The target is a DUF192 domain-containing protein from Bacillota.

Target sequence: MKTVEIKKNGESIAKVWHARGYFARLRGLLGRSLQEDGGMLLTPCNAIHTVGMGYPIDALYLDKEGRVLRVDDAIAPGKVMPLQRGAKHVLELPEGSAKRRGIAAGDVLEVIR

Starting antibody Fv, with each chain numbered sequentially: VH: QVQLQESGPGLVKPSETLSLTCTVSGGSFIIYHSSWIRQPPGKGLEWIGYIYQGGEINYNPSLRSRVTISVDTSKNQFSLKLSSVTAADTAVYYCARGQLSIVLLDTFEEIWGQGTMVTVSS VL: DIQMTQSPSSLSASVGDRVTITCQASQDIDNVLNWYQQKPGKAPKLLIYDANNLQTGVPSRFSGSGSGTDFTFTISSLQPEDIATYYCQQSDTGPFTFGLGTKVDIK

Here is the predicted structure of the unmutated complex.
Amino acid sequence: MKTVEIKKNGESIAKVWHARGYFARLRGLLGRSLQEDGGMLLTPCNAIHTVGMGYPIDALYLDKEGRVLRVDDAIAPGKVMPLQRGAKHVLELPEGSAKRRGIAAGDVLEVIR
Amino acid sequence: QVQLQESGPGLVKPSETLSLTCTVSGGSFIIYHSSWIRQPPGKGLEWIGYIYQGGEINYNPSLRSRVTISVDTSKNQFSLKLSSVTAADTAVYYCARGQLSIVLLDTFEEIWGQGTMVTVSS
Amino acid sequence: DIQMTQSPSSLSASVGDRVTITCQASQDIDNVLNWYQQKPGKAPKLLIYDANNLQTGVPSRFSGSGSGTDFTFTISSLQPEDIATYYCQQSDTGPFTFGLGTKVDIK
């Protein structure tokens, strides 16, 4: 599975797996562990769940241009999260990543391939 | 050992609604997506649409105005309705489920029903 | 919609032959291409997902390769039970589209 770099205002914030396959998106982070600068970008995606996860995560819902539409902080395992209208990607990061990096709705993230 | 079985009328009159149900039996699955696919006699496969766990639904745009996919989790069923049918909708209809076992997390599997022939005729 | 051009439409080969089927997508689909086997009167069976991953229980004589727009499915040594129609399918971008199929027969 390919990795991509995520930047905010030119600063690298994560190197994440890019899940584009039907299977890869279904699995997501299940059975995987995250490094501090890791994560997963799911494309296409507008809704997620944490059923079967062993740790909390942050989820960033991105439109086609990489604009953050919604941030879900520290989603506990075992949750089904609401669909985000307009999202084309979801970026899953370690718990607390959005707060530590000051990421909020309206921010534009750049996906570097 | 998950099994899928399509059910519904095999003959539907033109302009009426084709309605099928897929019943899922066996296993306990938390992570899956559910799909409908059709195959006209002697022809290739056409994806109709799917519903992801979490409620995301995607339809083939060529059918979107006429198709509804729905889920009844309490009955382990998902359904297809295709309105305003014509002879062009005559096909074998398949349901399918792609799934991942949370316990093992080792491989994706996709399981299909046997298919049910639906004929649109007066 | 992404068009999937599958080649050849049919072939005949002898038991033990190497069989190759190609599939071309009308746009870049990364590696998100699946291969199905369908025997007469039966539902399709997934053999390979995401270009090169074998489903559990699928014999190792089946393989897949490719990325972007050009994909190949190979049977390294054709067996009698491999008589079927084979379909590629992209599942990168909805609607998920199939190739027209390749009918494989034994001489």

All structures and binding effects described here are predicted by computation, and none has been measured.

## Mutant 1: light V32N

Light Val32, in CDR-L1, rests against target Gly21. Does V32N weaken binding?

Prediction: No, it strengthens it greatly.

Asn32 also rests against Gly21, while heavy Ile31 loses contact with target Leu26. A polar amide may suit the exposed backbone of a glycine, but the contacts do not explain the gain. This mutant becomes the template, the best design so far and the basis for further mutation.

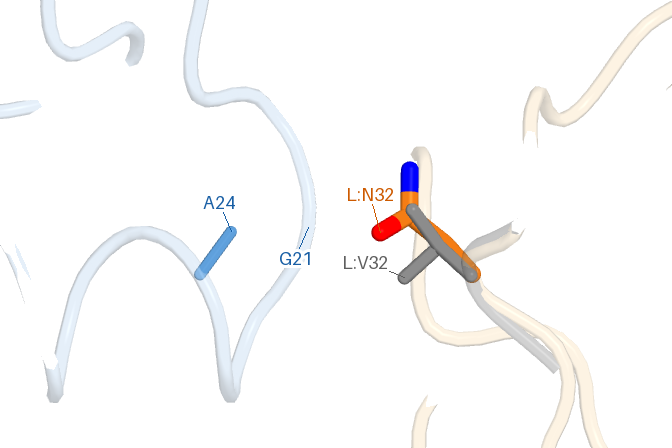
Light V32N near target Gly21 and Ala24, with the old side chain in gray (overlaid on the new pose), the new one in orange and target residues in blue. These views use one predicted model apiece and draw its polar contacts as dashes; the text counts only contacts that most of the models share.

## Mutant 2: heavy H33N

Heavy His33, in CDR-H1, packs against target Tyr22. Imagine a binder that differs from the template only by H33N. How would its affinity compare?

Prediction: Comparable, roughly unchanged.

Asn33 keeps the Tyr22 contact, suggesting that a smaller polar side chain can replace the ring. The template stands.

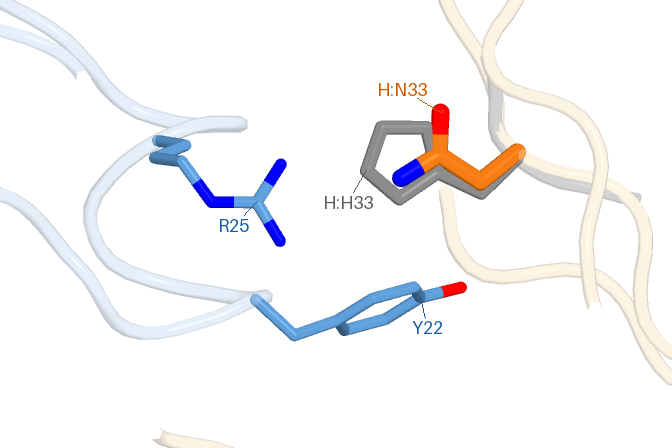
Heavy H33N beside target Tyr22 and Arg25.

## Mutant 3: light S91I+D92F

In CDR-L3, light Ser91 forms a backbone-to-backbone hydrogen bond with target Tyr22, and light Asp92 forms a salt bridge with target Arg20. Would S91I+D92F help or hurt the interaction?

Prediction: Hurt, badly.

The binder shifts. Ile91 meets target Phe23, while Phe92 lies against Arg20 and Gly21 and takes over the backbone bond. The salt bridge disappears, as does a hydrogen bond from heavy Tyr50 to target Arg25. Added bulk or lost charge could be responsible, and neither mutation is kept.

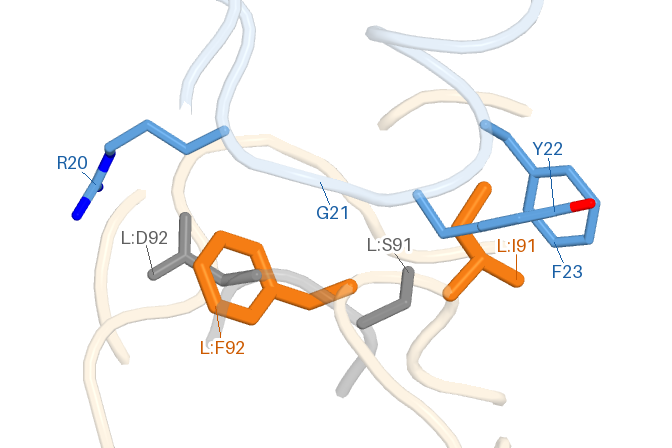
Light S91I+D92F with target Arg20, Gly21, Tyr22 and Phe23.

## Mutant 4: light S91W

Light Ser91 holds target Tyr22 through its backbone. After S91W, does the binder bind more or less avidly?

Prediction: Far less avidly, it seems.

Trp91 retains the hydrogen bond and presses on target Tyr22 and Phe23, but light Leu46 loses Phe23 and heavy Leu105 loses target Gly52. The large indole probably crowds the site and disturbs the packing around it. Serine stays.

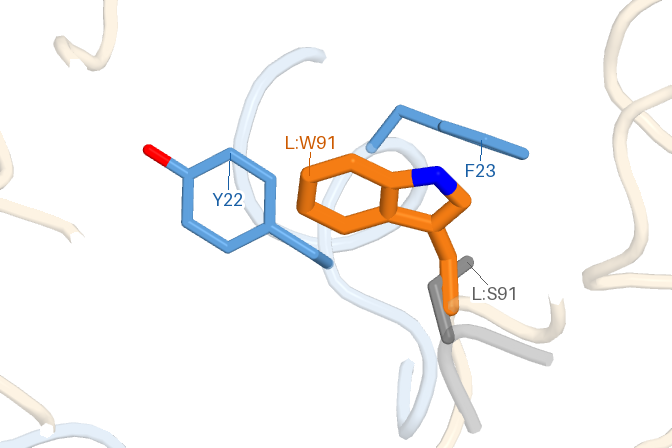
Light S91W beside target Tyr22 and Phe23.

## Mutant 5: heavy Y52H+E56D

In CDR-H2, heavy Tyr52 leans on target Ala47, and heavy Glu56 grazes target Pro44 and Asn46. If the binder carried Y52H+E56D, would binding get stronger?

Prediction: No, it would stay about the same.

His52 only brushes target His49, and Asp56 lies loosely near Arg25 and the Pro44 to Ala47 stretch. Keeping a ring and a negative charge may be enough here. The template is unchanged.

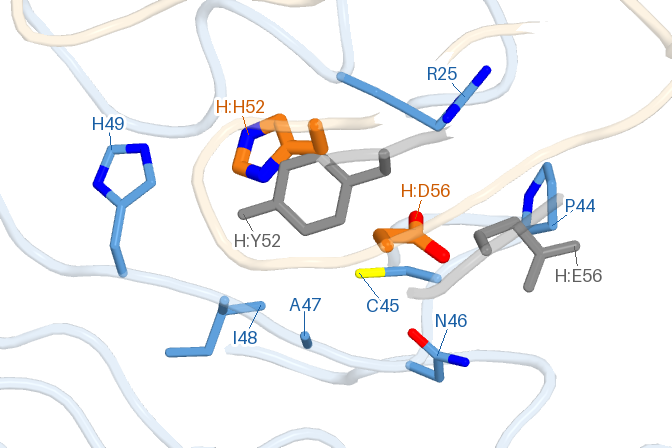
Heavy Y52H+E56D near target Arg25 and Pro44 through His49.

## Mutant 6: heavy F108L

Heavy Phe108, in CDR-H3, packs against Phe23, Leu26 and Arg27 on a target helix. Does F108L weaken binding?

Prediction: No, it strengthens it.

Leu108 reaches the same residues. A smaller, more flexible hydrophobic side chain may settle against the helix more easily than a rigid ring. F108L joins the template.

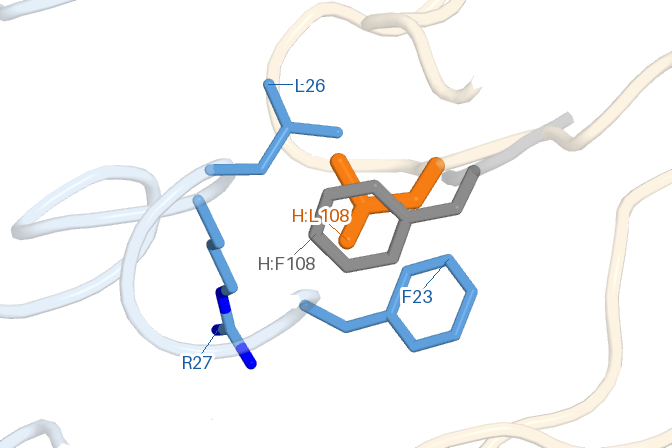
Heavy F108L against target Phe23, Leu26 and Arg27.

## Mutant 7: heavy L100V+D106I

In CDR-H3, heavy Leu100 contacts target Leu30, while heavy Asp106 skims target Arg27, Leu30 and Gly31. Imagine the template with L100V+D106I. How would its affinity compare?

Prediction: Higher than the template's.

Val100 touches both Leu26 and Leu30, and Ile106 also packs against Leu30. These target leucines plausibly prefer hydrocarbon neighbors to a carboxylate, though the two mutations' contributions cannot be separated. Both are carried forward.

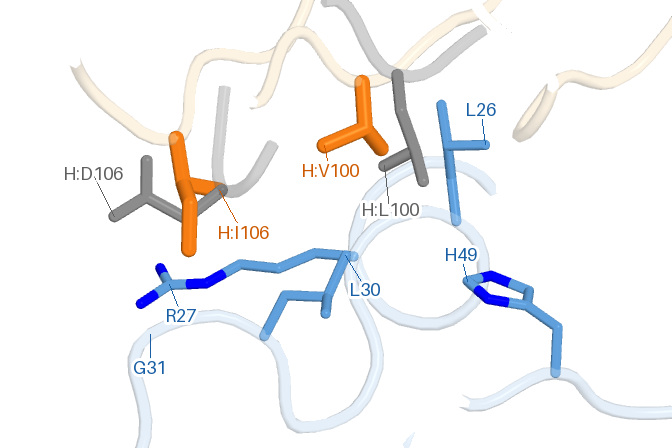
Heavy L100V+D106I with target Leu26, Arg27, Leu30, Gly31 and His49.

## Mutant 8: heavy E56S + light D92F

In the current template, heavy Glu56 forms a salt bridge with target Arg25 and a backbone hydrogen bond with Asn46. Light Asp92 pairs with target Arg20. Would E56S+D92F help or hurt?

Prediction: Hurt, severely.

The mutant cannot be placed reliably on the target, so its contacts are unknown. Removing the acidic partners of both arginines is a likely cause, but neither mutation is tested alone. Both acids stay.

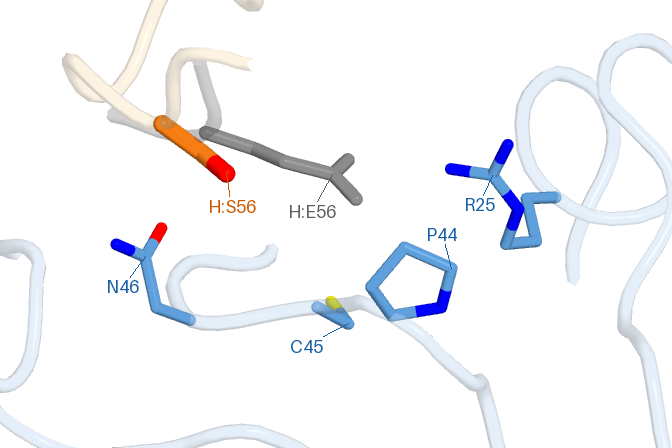
Heavy E56S overlaid on the template's pose, near target Arg25, Pro44, Cys45 and Asn46.

## Mutant 9: heavy H33N+G54L + light F96Y

Heavy His33 now touches target Tyr22 and Leu26. Heavy Gly54, in CDR-H2, scarcely reaches target Ala47 and Leu83, and light Phe96, in CDR-L3, packs against Tyr22. After H33N+G54L+F96Y, does the binder bind more or less avidly?

Prediction: More avidly, it seems.

Asn33 keeps only Tyr22. Leu54 extends to target His49 and Val80, and Tyr96 preserves the Tyr22 packing while adding a hydrogen bond to target Arg25. Since H33N alone made little difference earlier, the new leucine, the new hydroxyl or both may account for the gain. All three enter the template.

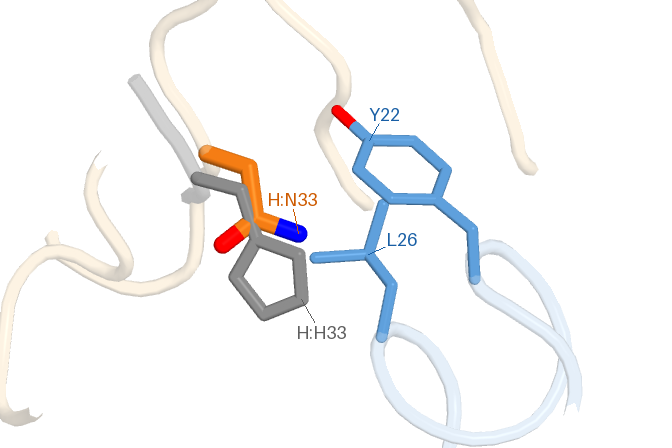
Heavy H33N, one of this mutant's changes, beside target Tyr22 and Leu26.

## Mutant 10: heavy G98A

Heavy Gly98, in CDR-H3, makes only glancing contact with target Tyr22 and Leu26. If the binder carried G98A, would binding get stronger?

Prediction: No, it would stay about the same.

Ala98 packs against Tyr22. There appears to be room for a methyl group but little to gain from it, and glycine remains.

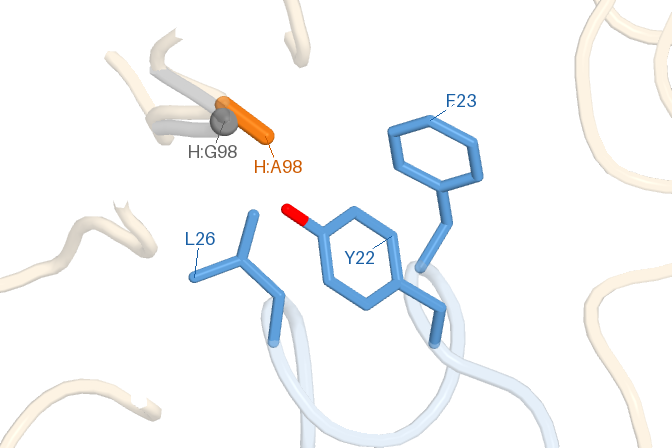
Heavy G98A near target Tyr22, Phe23 and Leu26.

## Mutant 11: light S91Y

Light Ser91 still makes its backbone hydrogen bond with target Tyr22. Does S91Y weaken binding?

Prediction: Yes, by a large margin.

No dependable pose emerges. Together with the tryptophan and the isoleucine-containing mutant, this suggests that position 91 has little room for bulk. The template keeps serine.

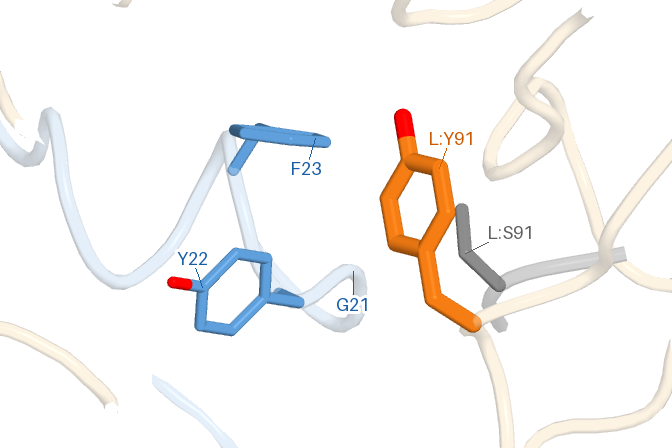
Light S91Y with target Gly21, Tyr22 and Phe23.

## Mutant 12: heavy E110P

Heavy Glu110, in CDR-H3, lies against target Phe23. Imagine a version differing from the template only by E110P. How would its affinity compare?

Prediction: Much lower.

Pro110 makes no consistent contact with the target, and heavy Leu108 loses target Arg27. Proline restricts the backbone and lacks an amide hydrogen, so it may distort the loop as well as removing the Phe23 contact. Glutamate is retained.

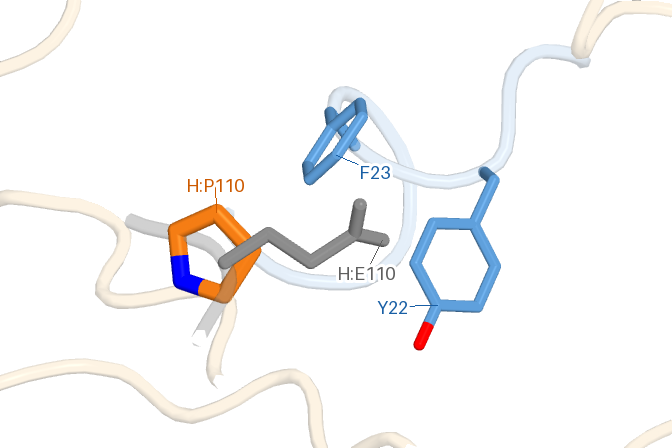
Heavy E110P near target Tyr22 and Phe23.

## Mutant 13: heavy L108I

Heavy Leu108 sits against target Phe23, Leu26 and Arg27. Would L108I help or hurt?

Prediction: Neither, really.

Ile108 gives up Arg27 but keeps Phe23 and Leu26, suggesting that a medium-sized aliphatic group on these hydrophobic residues matters most. Leucine stays in the template.

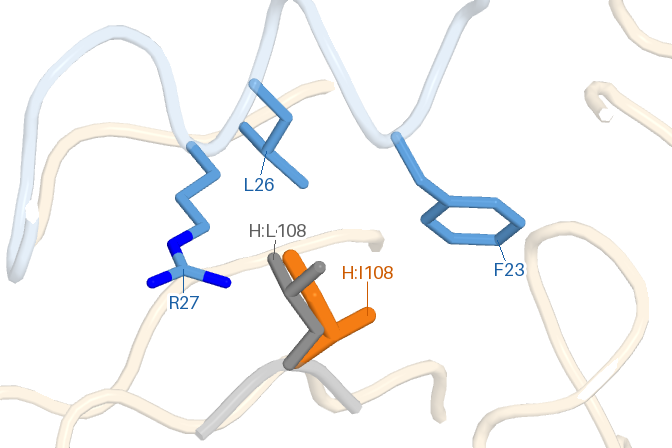
Heavy L108I against target Phe23, Leu26 and Arg27.

## Mutant 14: heavy I30Q

Heavy Ile30, in CDR-H1, just brushes target Val80. After I30Q, does the binder bind more or less avidly?

Prediction: Apparently neither; binding looks unchanged.

Gln30 is similarly loose, near target Val51, and heavy Leu54 picks up target Ala47. The position probably lies too near the edge of the interface for its polarity to matter. The mutation is not kept.

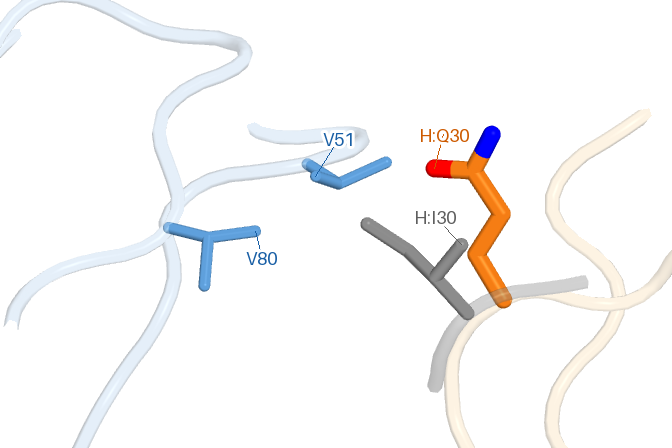
Heavy I30Q near target Val51 and Val80.

## What the predictions favor

The best design is mutant 9, which carries heavy H33N+G54L+L100V+D106I+F108L and light V32N+F96Y. Its interface is modelled with confidence, and it is predicted to bind far better than the starting antibody.

Final sequence: VH: QVQLQESGPGLVKPSETLSLTCTVSGGSFIIYNSSWIRQPPGKGLEWIGYIYQLGEINYNPSLRSRVTISVDTSKNQFSLKLSSVTAADTAVYYCARGQVSIVLLITLEEIWGQGTMVTVSS VL: DIQMTQSPSSLSASVGDRVTITCQASQDIDNNLNWYQQKPGKAPKLLIYDANNLQTGVPSRFSGSGSGTDFTFTISSLQPEDIATYYCQQSDTGPYTFGLGTKVDIK

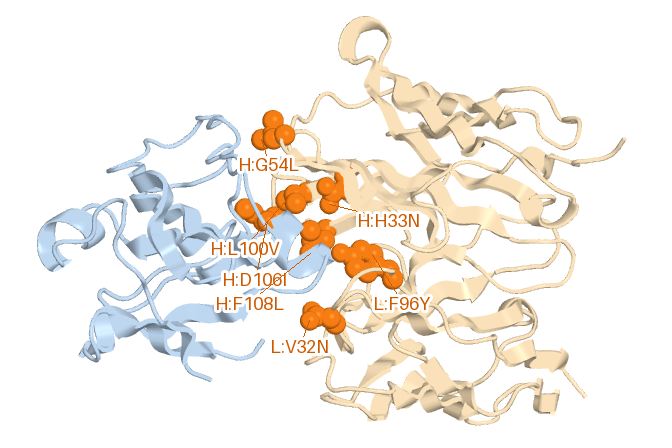
The final complex, with the target in pale blue, the binder in pale orange and side chains that differ from the start as orange spheres.

The modelled interface centers on the target helix from Tyr22 to Arg27. Heavy Asn33, heavy Tyr50 and light Tyr96 surround Tyr22, and both binder tyrosines hydrogen-bond to target Arg25. Target Phe23 is held by heavy Leu108 and Glu110 and by light Asn34, Leu46 and Tyr49.

The predictions favor aliphatic side chains along target Phe23, Leu26 and Leu30: leucine or isoleucine at heavy 108, and valine at heavy 100 together with isoleucine at heavy 106. Heavy Leu54, reaching target His49 and Val80, belongs to another favorable combination. Beside target Gly21, asparagine at light 32 is strongly preferred to valine, and light 91 is best kept small, as serine, where its backbone meets Tyr22.

Acidic residues look worth keeping opposite the target's positive charges, with light Asp92 at Arg20 and light Asp28 at Lys2. The predictions argue against bulk at light 91, proline at heavy 110, and removing the acids at heavy 56 and light 92 together.